Editing a nanobody against a sigma-70 region 2 domain

The binder covers a helical surface, with hydrophobic and charged side chains close together, on an RNA polymerase sigma-70 region 2 domain-containing protein from Sphingomonadales. All structures and binding effects described here come from computation, not laboratory measurement.

Target: MSFDDVIRSHSGLLSRIALAYEADPSQREDLKQEIVLAVWRALPSFRGQSSLKTYVASIAQKRAVTHVSRRVRSPVTEELDEELPTADLQPDEAAIVADRRARLLAAMRELSVAQRETATLMLEGFSFIEIGETLGITANAAMLRCQRAKASLVEHMGAAHGR

Starting nanobody: EVQLAESGGGLVEPGGSLRLSCAASGRGASRRLLGWGRQAPGKQRELVATISSSGSTYYVDSVKGRFTISRDNAKNTVYLQMNSLKPEDTAVYYCNALDLWTIDGGERSWGQGTQVTVSS

The two are predicted to dock like this:
Amino acid sequence: MSFDDVIRSHSGLLSRIALAYEADPSQREDLKQEIVLAVWRALPSFRGQSSLKTYVASIAQKRAVTHVSRRVRSPVTEELDEELPTADLQPDEAAIVADRRARLLAAMRELSVAQRETATLMLEGFSFIEIGETLGITANAAMLRCQRAKASLVEHMGAAHGR
Amino acid sequence: EVQLAESGGGLVEPGGSLRLSCAASGRGASRRLLGWGRQAPGKQRELVATISSSGSTYYVDSVKGRFTISRDNAKNTVYLQMNSLKPEDTAVYYCNALDLWTIDGGERSWGQGTQVTVSS
């Protein structure tokens, strides 16, 4: 499988990881480029020790964490239209969906790095075993982190407790 | 769409040097991953070197230490300085741009190519 095939088949995953870690469109494009270079650098070392998906996700997460540690966070939130949302929504439904996406992304960016790594993979549909392989933790630790990340996301999305 | 025009190819003796240039034009050219690939006779095209919009680089092992990629974002131009050339470097060299925001999840555009021949 060529490098271009790997990038094309994982482009959604890589884009959504970048989106979880960087709100500014210009800096997010820079992050995506750095992720792609990191994947290119790492592919010759892949020996099938995991699925290609978990290998690529691990590289992307590590690079995204490094990016966040080195920069000032942007307060601007952007919609997820680059991932081809459905065209069937009515105008008022599209506004509600867009607002929920923006609030979810903002909440994701408020999580600790450990919770965000886990939550990002959870939302991508990774199993607890796959999350554990990607992050180098046990599946049980991944499950516990997912539980805490879900609770934090609900809190940050403005769900007022009993109020 | 990004358009790419290569120049600087030619015939050179082993150990010699060449500098390839590629003018990139079109929307967002300055914000793309730019690079060089090559296709030797009877072989598949391979990526050789890549440079990000922020200047980060990657090279395949066969050219590390001999080739240097650089870019001038004000001119939307990418360069490949090739030193210590070997007969094995003989190929058509293609400039390329990777667009990570397409509907199909990433499209690489290629130029028309410039011939590099290393022989005595």

Numbering is sequential along each chain, not by an antibody scheme. Initially, the binder's CDR2 lies against target Asp30, Gln33, Glu34, Leu37, Trp40 and Arg41. CDR1 also meets target Gln33, while CDR3 reaches target Asp4, Glu29, Lys32 and Val36. Each step edits the template, the best design so far, which is replaced only where stated.

1. Our calculations indicate that Leu100Trp+Ile103Leu strongly disfavors complex formation. In CDR3, Leu100 packs against target Lys32, Gln33 and Val36, whereas Ile103 has no stable contact. The variant cannot be placed reliably, perhaps because tryptophan is too bulky for the leucine's site.

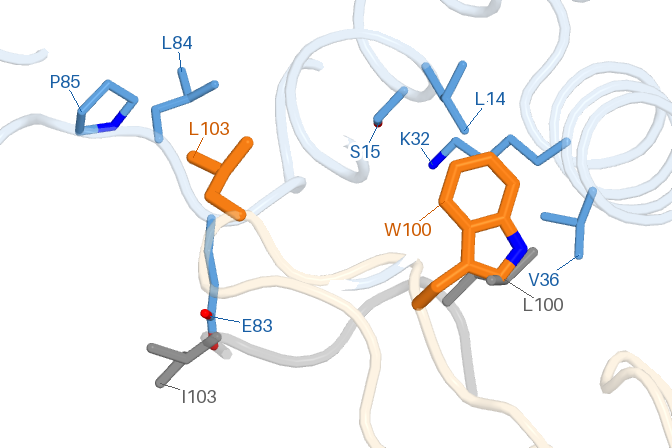
Leu100Trp+Ile103Leu near target Lys32 and Val36, with old side chains gray, new ones orange and target residues blue. Throughout, dashed lines are the polar contacts of just the one model drawn; the text goes by what most predictions agree on, which may be fewer bonds.

2. Gly106Ser+Arg108Gln likely makes a much looser binder than the template. In CDR3, Gly106 only grazes target Arg8, but Arg108 forms a salt bridge with target Asp4 that neutral glutamine cannot reproduce. No dependable binding orientation emerges.

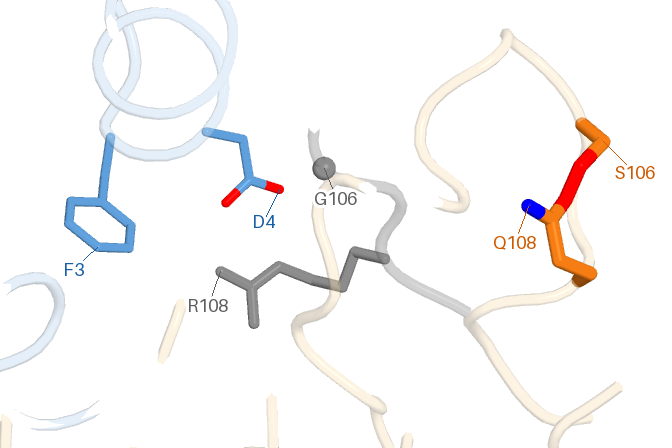
Gly106Ser+Arg108Gln, overlaid on the template's pose, near target Phe3 and Asp4.

3. The binder receives Ser54Arg+Asp104Thr, and the predicted outcome is an improvement, making this the template. CDR2 position 54 trades a hydrogen bond to target Glu34 for packing and a salt bridge with target Asp30. CDR3 position 104 remains peripheral but sheds a negative charge near target Arg8. Either electrostatic change could help.

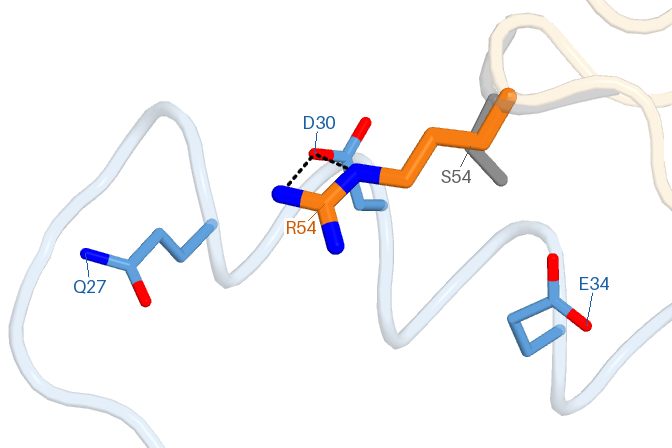
Ser54Arg with target Asp30 and Glu34.

4. With Leu33Gly+Tyr58Ser, predicted binding falls sharply. CDR1 Leu33 rests against target Gln33, Val36 and Leu37, and CDR2 Tyr58 against target Trp40 and Arg41. Removing both large side chains may strip away too much packing, although no trustworthy arrangement is available to inspect.

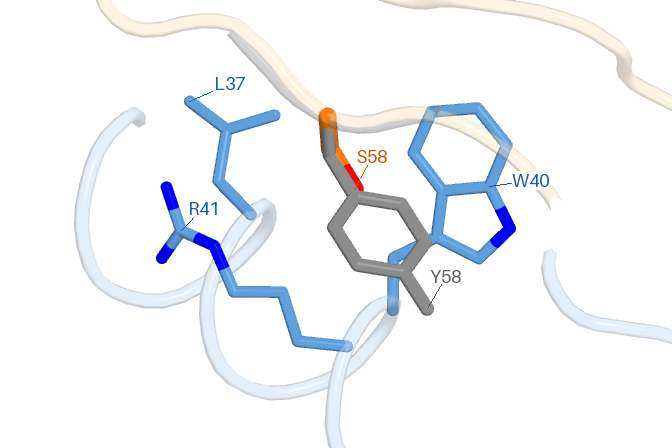
Tyr58Ser, overlaid on the template's pose, near target Leu37, Trp40 and Arg41.

5. Our calculations indicate that Ser52Thr+Tyr58Ala favors complex formation, and the variant becomes the template. In CDR2, Thr52 keeps the hydrogen bond to target Glu34 while packing against target Gln33 and Leu37. Ala58 retains the tyrosine's partners and also reaches target Leu37, which binder Leu33 releases. Compact methyl-bearing side chains appear to suit this hydrophobic patch.

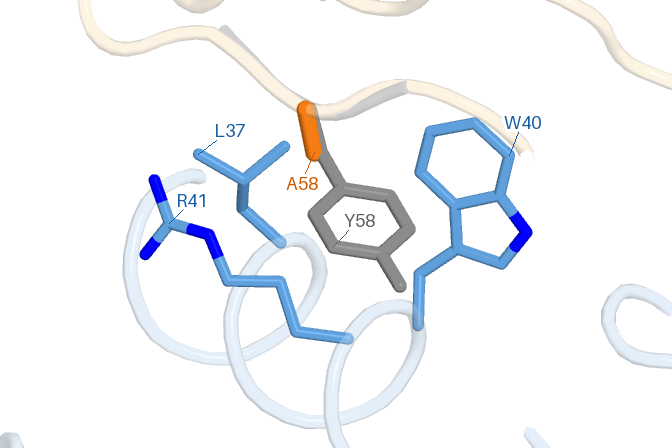
Tyr58Ala with target Leu37, Trp40 and Arg41.

6. Arg31Gln+Gly106Gln likely leaves binding neither tighter nor looser. CDR1 position 31 bonds to target Gln33 through its backbone, which glutamine preserves. Gln106 has no lasting partner, and new contacts from binder Trp101 to target Ser11, Leu14 and Ser15 bring no evident benefit.

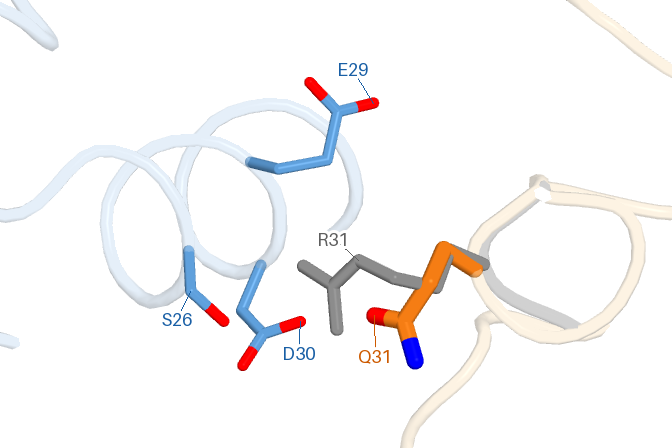
Arg31Gln near target Ser26, Glu29 and Asp30.

7. The edits Arg32Asn+Thr52Asn bring a large predicted decline. CDR1 position 32 only brushes target Gln33, before and after. Asn52 keeps the bond to target Glu34 but loses target Leu37, plausibly because an amide replaces the methyl group. Framework Leu47 also leaves target Phe3, and a new salt bridge from binder Arg31 to target Glu29 does not compensate.

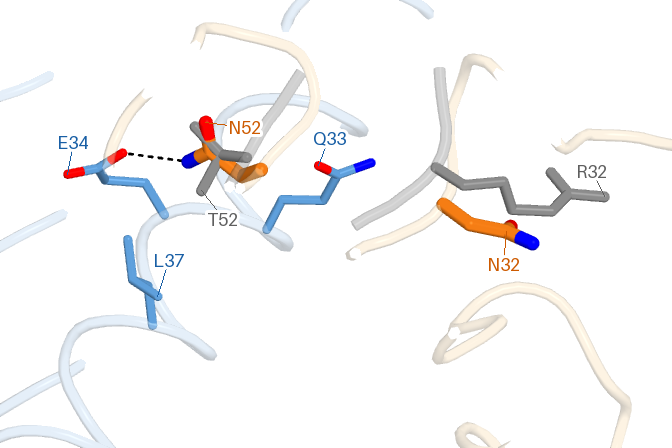
Arg32Asn+Thr52Asn near target Gln33, Glu34 and Leu37.

8. For Thr52Asn+Thr57Glu, modelled binding drops steeply. CDR2 position 57 keeps its backbone hydrogen bond to target Arg41, while Asn52 again bonds to target Glu34 without packing against Leu37. The repetition implicates asparagine, though neither step tests it alone.

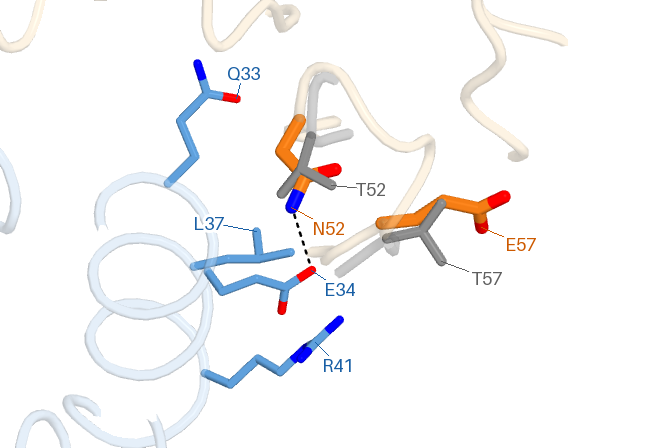
Thr52Asn+Thr57Glu near target Glu34, Leu37 and Arg41.

9. Our calculations indicate that Arg32Lys+Arg108Tyr disfavors complex formation. Binder position 32 stays marginal. Tyr108 lies against target Asp4 and Ile7 but cannot replace the salt bridge. CDR2 also loosens, with Thr50 leaving target Leu37 and Thr52 losing its bond to target Glu34.

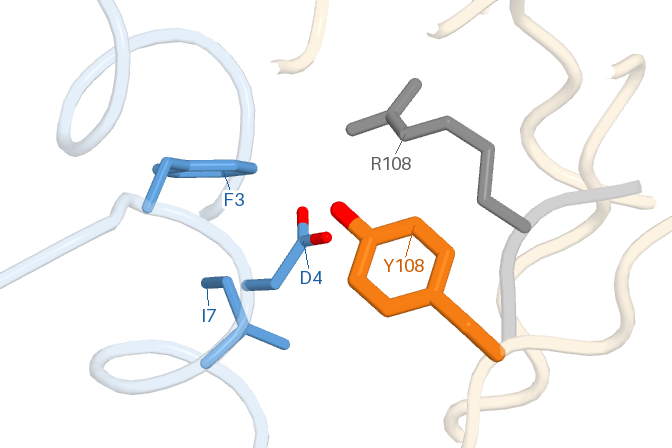
Arg108Tyr with target Phe3, Asp4 and Ile7.

10. Leu33Ala+Gly106Thr likely binds about as tightly as the template. Ala33 keeps target Gln33 but loses Val36. Thr106 gains a backbone hydrogen bond to target Arg8, and binder Trp101 reaches target Ser11, Leu14 and Ser15. Either the leucine is dispensable or these gains offset its loss.

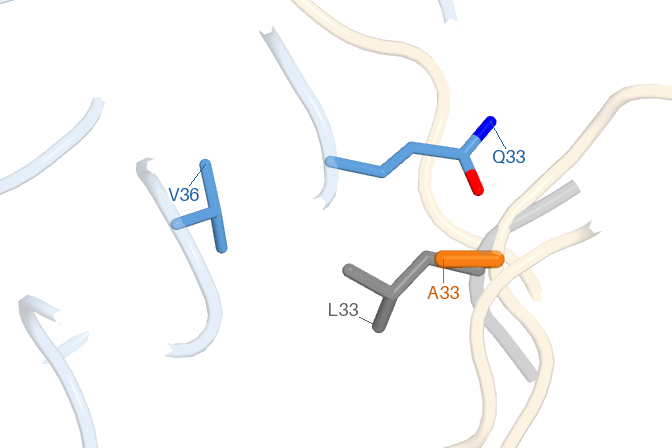
Leu33Ala with target Gln33 and Val36.

11. The binder receives Arg31Asn+Arg108Lys, and the computed result is a decline. Asn31 preserves the backbone bond to target Gln33. Lys108 touches target Asp4 without a salt bridge and sits near the like charge of target Arg8, suggesting that positive charge alone is insufficient. Despite added packing elsewhere, CDR2 loses hydrogen bonds to target Asp30 and Glu34.

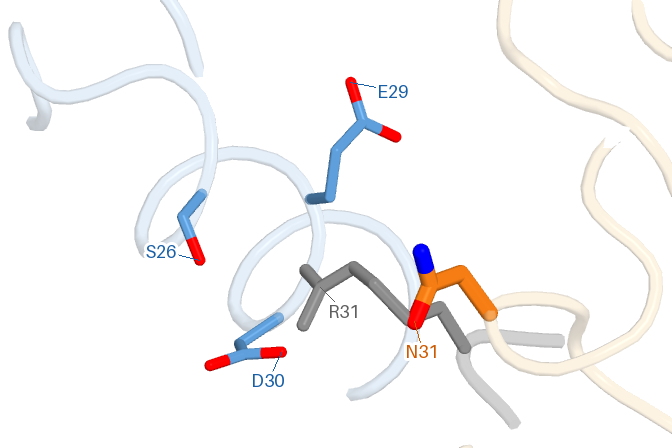
Arg31Asn near target Ser26, Glu29 and Asp30.

12. With Ser53Val+Arg54Gly, predicted binding holds about level. In CDR2, Val53 replaces side-chain hydrogen bonds to target Asp30 and Gln33 with packing, keeping its backbone bond. Gly54 gives up the salt bridge to target Asp30 but also removes a positive charge near target Arg70. These effects may cancel, and the bridge appears nonessential.

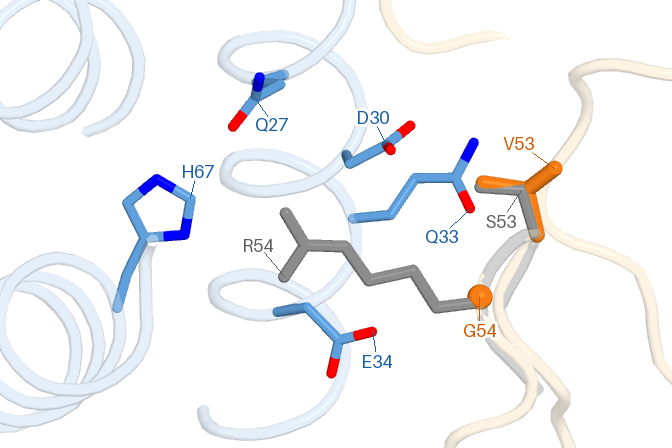
Ser53Val+Arg54Gly near target Asp30, Gln33 and Glu34.

13. Our calculations indicate that Thr52Ser+Arg108Leu strongly disfavors complex formation. Restoring Ser52 loses both target Leu37 and the bond to target Glu34, while Leu108 meets target Asp4 without a complementary charge. The binder shifts, and Ala58 also leaves target Leu37. Either edit could be responsible.

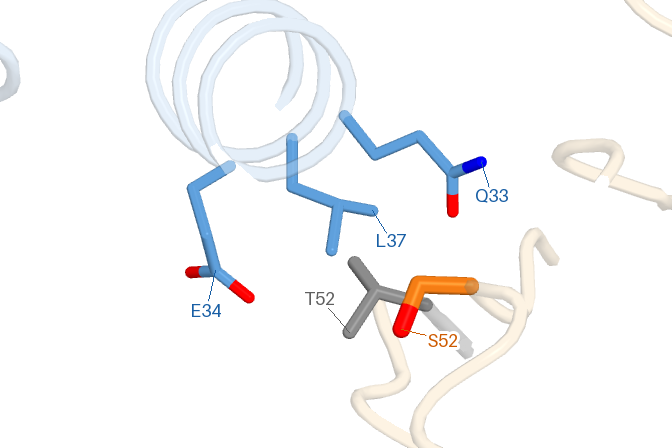
Thr52Ser with target Gln33, Glu34 and Leu37.

14. Arg31Lys+Leu98Tyr likely makes the binder neither tighter nor looser. Lys31 retains the backbone bond to target Gln33. In CDR3, Tyr98 packs against target Ile7 and Val36, where leucine only skims Val36. Binder Leu33 loses that valine, so packing may simply be redistributed.

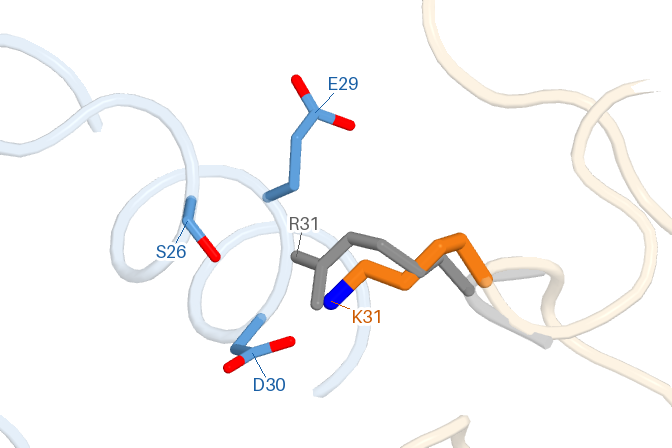
Arg31Lys near target Ser26, Glu29 and Asp30.

15. The edits Leu98Ile+Gly105Ala produce essentially no predicted change. Ile98 exchanges a faint contact with target Val36 for equally faint ones with target Phe3, Asp4 and Ile7. CDR3 position 105 stays loosely beside target Ser11. Both seem too lightly engaged for such modest substitutions to matter.

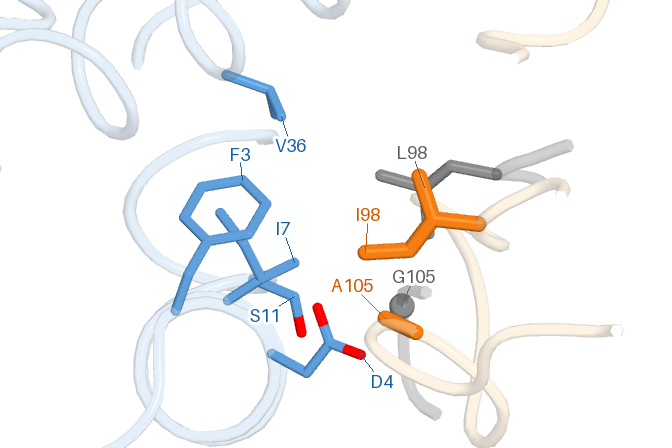
Leu98Ile+Gly105Ala near target Phe3, Asp4, Ile7, Ser11 and Val36.

16. For Thr104Arg+Arg108Gly, expected binding goes down. Neither new residue holds a target contact, so the salt bridge to target Asp4 disappears and the arginine at 104 does not replace it. Binder Thr52 also loses its bond to target Glu34.

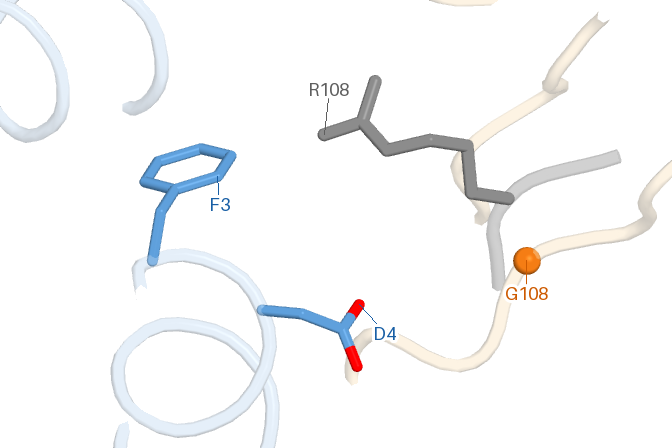
Arg108Gly near target Phe3 and Asp4.

17. Our calculations indicate that Ala29Ile+Thr57Ile favors complex formation, and the variant becomes the template. CDR1 position 29 has no persistent contact in either form. Ile57 keeps the backbone bond to target Arg41, while binder Ser53 loses its bond to target Asp30. The contacts do not explain the gain.

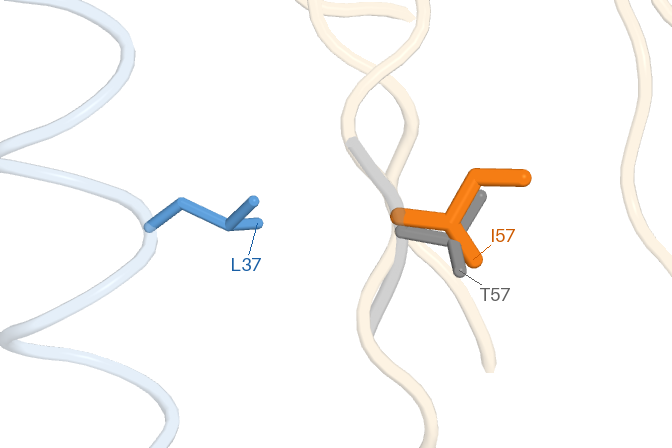
Thr57Ile near target Leu37.

The best design carries Ala29Ile+Ser52Thr+Ser54Arg+Thr57Ile+Tyr58Ala+Asp104Thr. Its interface is modelled with confidence, and it is predicted to bind far better than the starting nanobody.

Final nanobody: EVQLAESGGGLVEPGGSLRLSCAASGRGISRRLLGWGRQAPGKQRELVATITSRGSIAYVDSVKGRFTISRDNAKNTVYLQMNSLKPEDTAVYYCNALDLWTITGGERSWGQGTQVTVSS

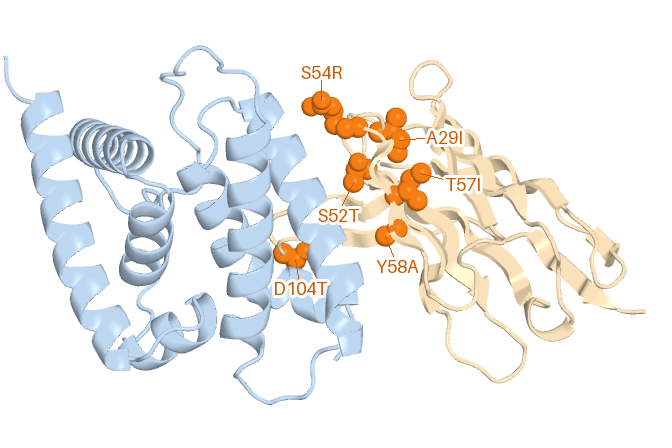
The final complex, with the target pale blue, the binder pale orange and side chains that differ from the start as orange spheres.

Because edits come in pairs, individual preferences remain inferences. The predictions favor compact CDR2 side chains over target Leu37 and Trp40: Thr50, Ala58 and a threonine at 52, which combines packing with a hydrogen bond to target Glu34. Framework Leu47 covers target Phe3 and Trp40, and binder Leu100 fits against target Lys32, Gln33 and Val36. Arginine is favored at 108, opposite target Asp4, since every variant replacing it has weaker predicted binding.

Binder positions 31 and 57 bond to the target through their backbones and accept more than one side chain. Arg54 suits target Asp30 but can be given up alongside Ser53Val. The predictions argue against asparagine at 52, against replacing Arg108 even with lysine and, on thinner evidence, against tryptophan at 100 or combining Gly33 with Ser58.